# Mutations in a minibinder against a Cellulomonas barstar domain-containing protein

The target was a barstar (barnase inhibitor) domain-containing protein from Cellulomonas.

Target sequence: MPTFDLDADVTHPADFNLVRGGGVALYLDPAVLREAEEGLETLAYDRTHIDAATWDELTLHDAVAAALDFPNYYGRNLDAMADCLGDVAHGDYGWNVERTGLAVTLANFGVFARRQPDLATALADLFTATSRYGLVFGHRLLWLLGVDDPRFQLGPVGGFSVPWNGREWLVSARE

Starting minibinder sequence: MKKTKEEKMKERLKEVLREMGEFELADSIDDLFDENGYSALEIFVDQFYDTLVMSVFFYQDKKK

Co-folded model of the target and the binder:
């Protein structure tokens, strides 16, 4: 089996660092988020975009279920969501598994998280677990979380702190 | 015989590990799952995440 240095100074596909980072990433600048979405589109990801600004403990379920084609028996609680997201990760519904992967953008996630911090942390834990679960089947599931505070933090979830995207973590040129 | 998501995941994981030459890890998967159930999956994925990333980008066939 060939071995190479994952940290080598080489150009990687737009999704490599997102997948390696755990599949969930924070975005502050909407332009950076749009560029990430465009890169994933070029890579032939199925993409969905959800505005989380007005989410509450009921409407978040409606939004996620509609976006990912949850079955009509969906129980609208976090345990039920974990089960349905597991189905999505396996490829049973919600996206076309012949595509490179699934990328879900949650715009204004930081606004929601400020109002509902425990629920936002629980959701991020579910998203991280979903990306890990899918990866065993070769399914790349990415969650792009839009926030409005450069000090935003969620975590640790599932043993991971939710990372910033590579451009906003590794690049100090906000000039 | 029934097939659960856990059983499919276990068998897939063994296949991926063997494709990468991780034969001792692959052989240990049955014992890990027997002792821990599907908590074994979370434990393994947490410990060997870079291995799974490598398998996805460099070993697995997207079309089968």
């Amino acid at each position: 089996m060939p071995t190479f240095d994952l940290d080598a100074d080489v150009t990687h596909p737009a999704d490599f660092n997102l997948v390696r980072g755990g599949g969930v990433a924070l975005y502050l600048d909407p332009a950076v988020l749009r560029e990430a979405e465009e890169g994933l589109e070029t890579l032939a990801y199925d993409r969905t975009h959800i505005d989380a600004a007005t989410w509450d403990e009921l409407t978040l379920h409606d939004a996620v279920a509609a976006a990912l084609d949850f079955p009509n028996y969906y129980g609208r609680n976090l345990d039920a969501m974990a089960d349905c997201l597991g189905d999505v990760a396996h490829g049973d519904y919600g996206w076309n598994v012949e595509r490179t992967g699934l990328a879900v953008t949650l715009a204004n996630f930081g606004v929601f998280a400020r109002r509902q911090p425990d629920l936002a942390t629980a959701l991020a834990d579910l998203f991280t677990a979903t990306s890990r679960y899918g990866l065993v089947f070769g399914h790349r599931l990415l969650w792009l979380l839009g926030v409005d505070d450069p000090r935003f933090q969620l975590g640790p979830v599932g043993g991971f702190s939710v990372p910033w995207n590579g451009r906003e973590w590794l690049v100090s040129a906000r000039e | 015989m029934k097939k659960t998501k856990e059983e499919k995941m276990k068998e897939r994981l063994k296949e991926v590990l063997r494709e990468m030459g991780e034969f001792e890890l692959a052989d240990s998967i049955d014992d890990l799952f027997d002792e821990n159930g599907y908590s074994a999956l979370e434990i393994f994925v947490d410990q060997f995440y870079d291995t799974l990333v490598m398998s996805v980008f460099f070993y697995q066939d997207k079309k089968k």

All structures and effects on binding described here were predicted by computation, and none was measured in the laboratory.

## M9->T and F57->A

In the starting binder, M9 in the first helix lay against target Y133 and V136, while F57 in the third helix rested on target D15, F16, V19 and R140. Replacing them with threonine and alanine was predicted to impair binding, and the variant could not be placed reliably on the target. Both mutations shrank a hydrophobic side chain and probably removed useful packing, though their effects could not be separated.

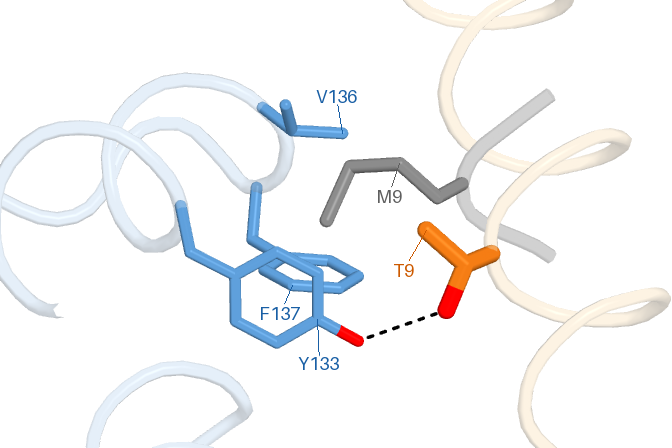
M9->T beside target Y133, V136 and F137, with the old side chain in gray, the new one in orange and target residues in blue. Each close-up shows one of several predicted models, with close polar atoms joined by dashes; some don't hold up in repeat predictions, and the text doesn't count them.

## K5->R

Binder K5, in the first helix, formed a salt bridge with target D87 and leaned on Y133. With arginine in its place, predicted affinity rose, and the variant became the best design so far.

R5 paired with target D83 instead, hydrogen-bonded to the backbone of A82, and added a backbone hydrogen bond to its packing with Y133. Arginine keeps lysine's charge but offers more hydrogen-bond donors, which plausibly suited this acidic patch.

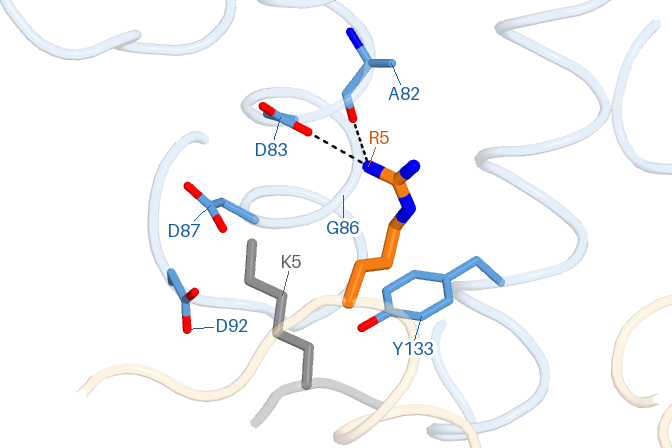
K5->R with target A82, D83, D87 and Y133.

## R12->H

Binder R12, also in the first helix, hydrogen-bonded to the backbone of target V136 and packed against V136 and F137. The histidine variant was expected to be a weaker binder and was set aside.

H12 kept the hydrogen bond and the F137 contact but no longer packed on V136. The binder also shifted, breaking the salt bridge between its R5 and target D83. That wider rearrangement may have mattered more than the local change.

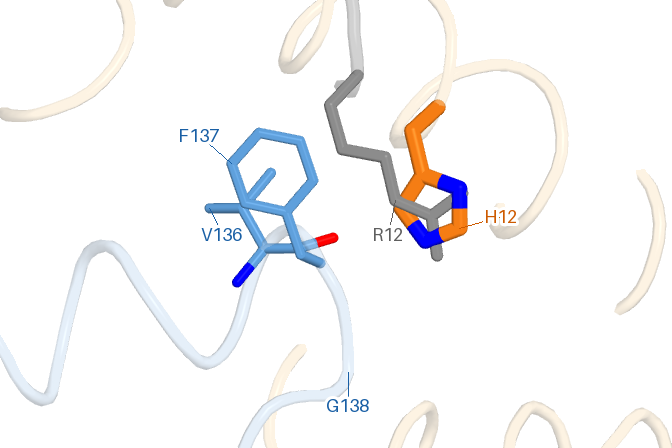
R12->H with target V136, F137 and G138.

## D46->V and Y49->W

In the binder's third helix, D46 formed a salt bridge with target R132. One turn along, Y49 hydrogen-bonded to the backbone of target V19 and touched R20, G22, R132 and L135. The change to valine and tryptophan was predicted to improve binding, and both mutations joined R5 in the best design so far.

V46 gave up the salt bridge but still lay against R132. W49 hydrogen-bonded to the backbones of both V19 and R20 while packing against G22, R132 and L135. The larger indole may have filled this site better while still donating a hydrogen bond, although this variant alone could not apportion the credit.

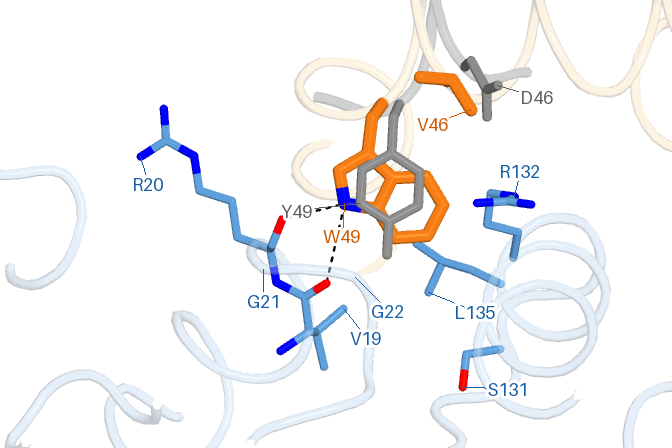
D46->V and Y49->W with target V19, R20, G22, R132 and L135.

## R12->K and M54->V

Binder R12 still held target V136 and F137, and M54 in the third helix touched target F16. Substituting lysine and valine left predicted affinity essentially unchanged, and neither mutation was kept.

K12 preserved the packing but lost the hydrogen bond to the V136 backbone, and V54 made no lasting contact with the target. Unless the mutations offset each other, neither lost interaction seems to have contributed much.

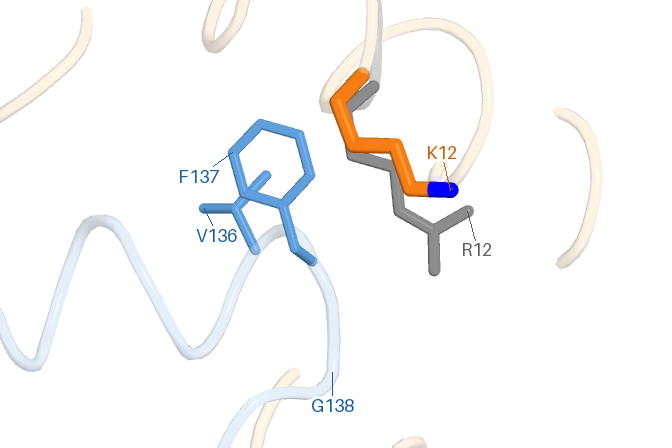
R12->K with target V136, F137 and G138.

## D50->M and V53->R

Binder D50 formed a salt bridge with target R20, and V53 nestled among target F16, V19, R20 and L135. With methionine and arginine at these third-helix positions, predicted affinity fell sharply, and no dependable binding geometry emerged.

The pair removed the charge partner of R20 and put a long, positive side chain into a largely hydrophobic site beside that same arginine. Either change could have been damaging.

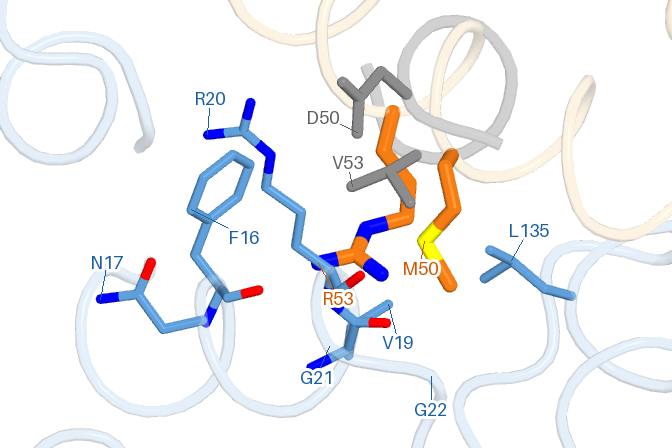
D50->M and V53->R near target F16, V19, R20 and L135, with the variant laid onto the earlier design's pose.

## R12->Y and M54->E

Binder R12, which packed on target V136 and F137 and hydrogen-bonded to the V136 backbone, became tyrosine. Binder M54, next to target F16, became glutamate. This variant was expected to be a stronger binder and took over as the best design so far, carrying both mutations forward.

Y12 lay against target F137 and G138 without the hydrogen bond, while E54 still touched F16. The binder settled into a new position, in which its R5 left target D83 and Y133 for D87 and H90. Aromatic packing at position 12 may have favored this arrangement, but a contribution from E54 could not be excluded.

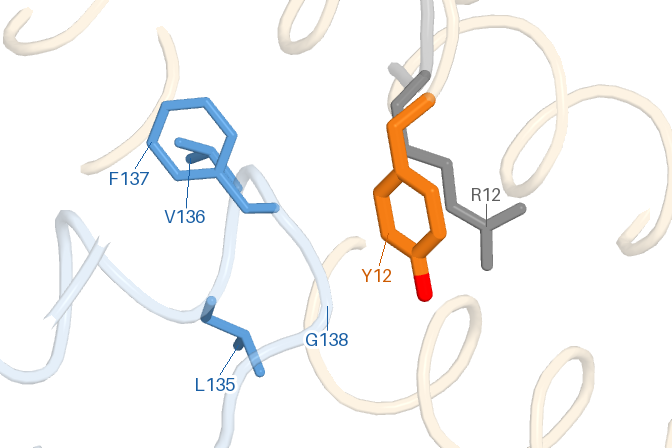
R12->Y with target V136, F137 and G138, with the old binder laid onto the new pose.

## F57->R and F58->P

Binder F57 now covered target P13, D15, F16, V19 and R140, whereas its neighbor F58 had no stable contact with the target. Introducing arginine and proline was predicted to impair binding severely, and the variant had no reliable placement.

Arginine removed a well-packed ring and brought positive charge toward target R140, while proline probably disturbed the helix. Both variants that replaced F57 lost a defined binding geometry, which suggested that the ring mattered, though each carried a second mutation.

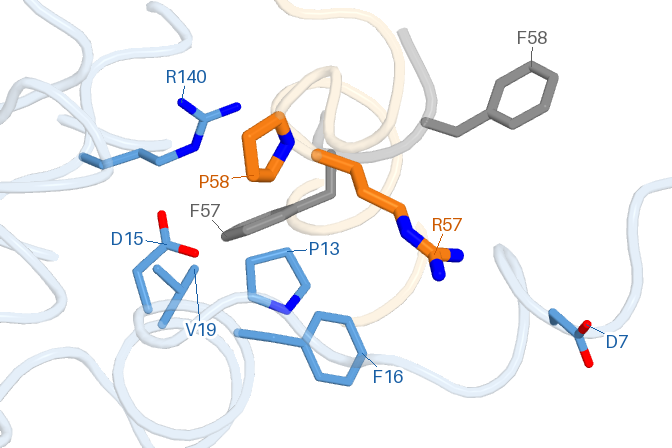
F57->R and F58->P near target P13, D15, F16, V19 and R140.

## Y12->F and L52->F

Binder Y12 rested on target F137 and G138, and L52 in the third helix touched target L135. When both became phenylalanine, predicted affinity fell, so the best design so far was retained.

Each new ring kept the earlier contacts and also reached target V136, so the contacts did not explain the decline. Loss of the tyrosine hydroxyl and crowding at position 52 were both possible causes.

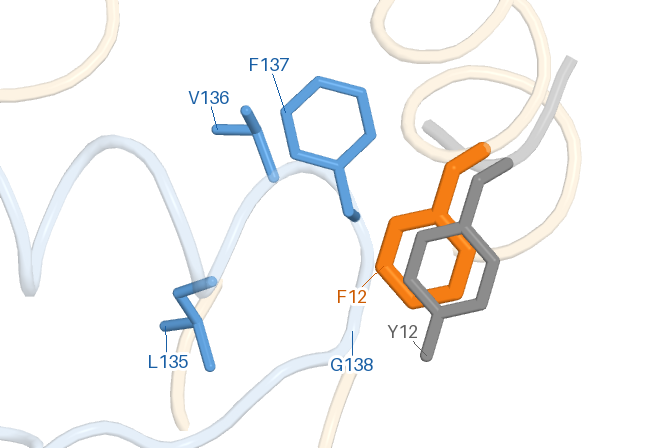
Y12->F with target L135, V136, F137 and G138.

## W49->Y

Binder W49 hydrogen-bonded to the backbone of target R20 and packed against R132 and L135. Restoring the original tyrosine gave what was expected to be a much weaker binder, with no trustworthy position on the target.

This single mutation showed that the prediction depended on tryptophan in the current design, perhaps because the indole combined broad packing with a well-placed donor. Tyrosine had been accommodated in the starting binder, so the strength of the preference probably depended on the other mutations acquired along the way.

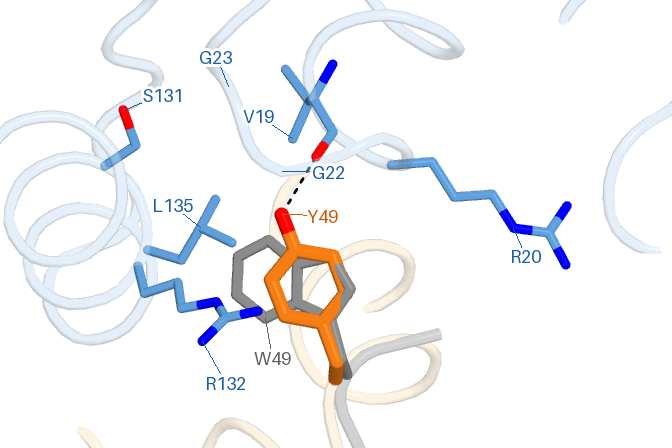
W49->Y with target V19, R20, R132 and L135.

## Y12->E

Binder Y12, lying against target F137 and G138, was changed to glutamate. Predicted affinity dropped steeply, and the variant could not be positioned with confidence.

Glutamate offered less surface for packing against F137 and placed a negative charge near backbone carbonyls at the end of a target helix. Since arginine and lysine had been accommodated earlier, negative charge seemed a likelier problem than charge in general.

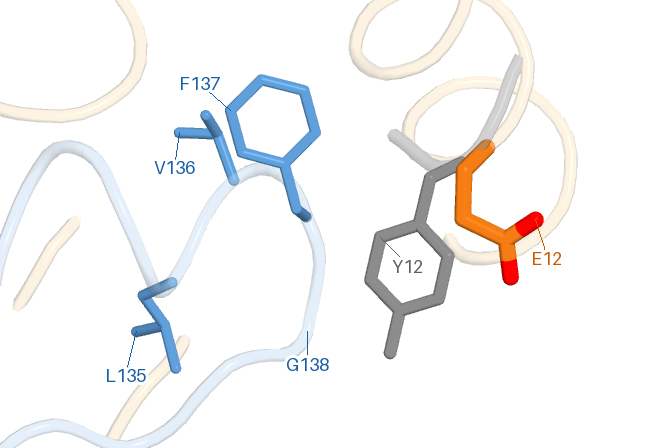
Y12->E near target V136, F137 and G138, with the variant laid onto the earlier design's pose.

## L41->M and D50->W

In the third helix, binder L41 packed against target Y133 and V136, and D50 both touched target R20 and formed a salt bridge with it. Methionine and tryptophan at these positions were predicted to impair binding greatly.

M41 retained only the V136 contact, and W50 lay against R20 without being able to pair with its charge. Both variants lacking D50 fared badly, consistent with a useful salt bridge, although the lost Y133 contact could also have contributed here.

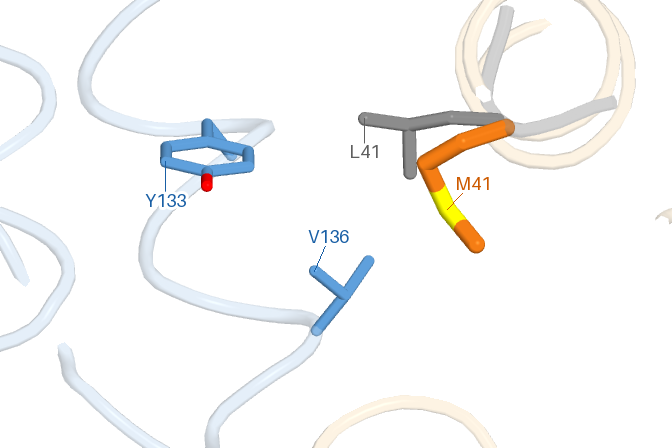
L41->M with target Y133 and V136.

## R5->T and M9->W

Binder R5 formed salt bridges with target D87 and D92, hydrogen-bonded to H90, and packed on H90 and F137. Binder M9 sat against target V136 and F137. The variant with threonine and tryptophan was expected to bind far more weakly.

T5 made no persistent contact. W9 hydrogen-bonded to the backbones of V136 and F137 and packed on F137 and G138, but the binder moved, and its Y12 and L13 lost their packing on the target. The bulky indole seemed to take over the site of Y12, and its new bonds apparently could not make up for this and the missing salt bridges.

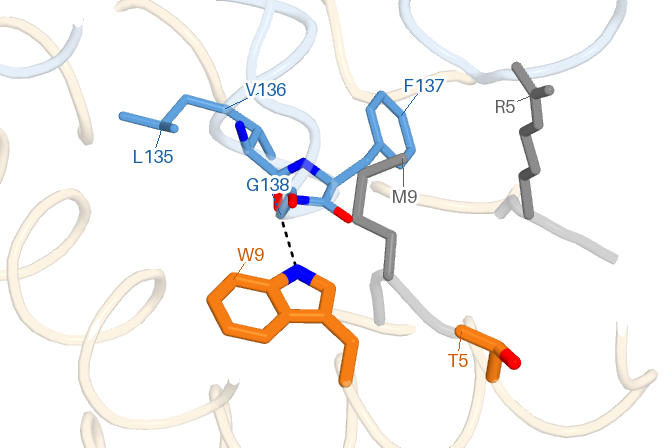
R5->T and M9->W near target V136, F137 and G138, with the old binder laid onto the new pose.

## L52->K and K63->L

Binder L52 touched target L135, while K63, near the binder's C terminus, had no regular target contact. Exchanging them for lysine and leucine caused a large fall in predicted affinity and left the complex poorly defined.

Position 52 was the likelier cause, since lysine would bring a charge against hydrophobic L135, but the mutations were not examined separately.

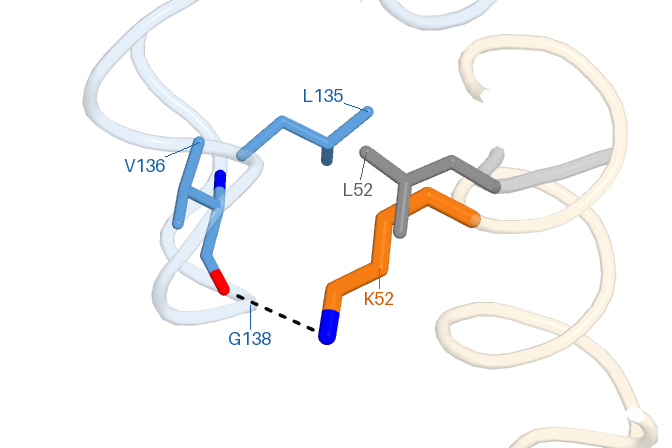
L52->K with target L135, V136 and G138.

## Q60->N and K62->E

Near the end of the third helix, binder Q60 hydrogen-bonded to target R140 and the backbone of G138, whereas K62 made no sustained contact. Asparagine and glutamate here were predicted to impair binding substantially.

N60 kept the bond to G138 but lost the one to R140, which formed a salt bridge with binder D61 instead. E62 did not engage the target. Asparagine may have been too short to bridge both partners, though such modest contact changes hardly explained so large an effect.

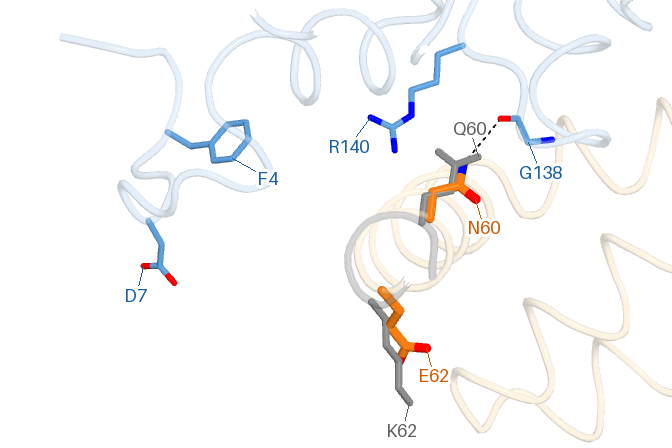
Q60->N and K62->E near target G138 and R140.

## L17->F

Binder L17, in the first helix, made no consistent contact with the target. Phenylalanine had no appreciable effect on predicted affinity and was not kept. F17 also stayed clear of the target, which probably explained the tolerance.

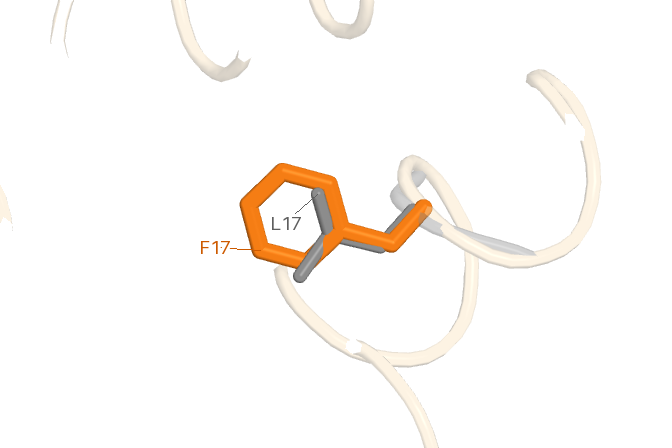
L17->F, with no target residue close enough to be drawn.

## The final design

The best design overall carried K5->R, R12->Y, D46->V, Y49->W and M54->E. It was expected to be a much stronger binder than the starting design, and its interface was modelled with confidence.

Final sequence: MKKTREEKMKEYLKEVLREMGEFELADSIDDLFDENGYSALEIFVVQFWDTLVESVFFYQDKKK

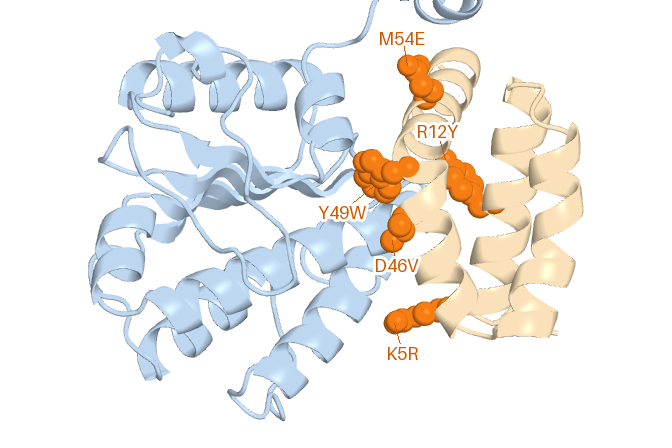
The whole final complex, with the target in pale blue, the binder in pale orange and side chains that differ from the start as orange spheres.

## What the predictions favored at this target

In the binder's first helix, the predictions favored arginine at position 5, facing target D87, H90 and D92. Binder M9, Y12 and L13 covered the hydrophobic patch at target V136 and F137. Tyrosine at position 12 was favored in combination with E54, while glutamate, and less severely histidine, were disfavored there.

In the third helix, the clearest preference was for tryptophan at position 49, bonded to the target R20 backbone and packed against R132 and L135. Paired mutations gave less direct support to leucine at 41 and 52, a small hydrophobic residue at 53, an aromatic ring at 57 over target F16 and V19, aspartate at 50 opposite R20, and glutamine at 60 reaching G138 and R140. The salt bridge from position 46 appeared dispensable, and positions 17 and 54 seemed tolerant.

The predictions argued against placing positive charge at binder positions 52, 53 or 57, against proline within the third helix, and against adding bulk at 9, 50 or 52, although each of these came with a second mutation. They favored hydrophobic side chains that fitted their sites, flanked by well-matched polar partners, over simply enlarging the area of contact.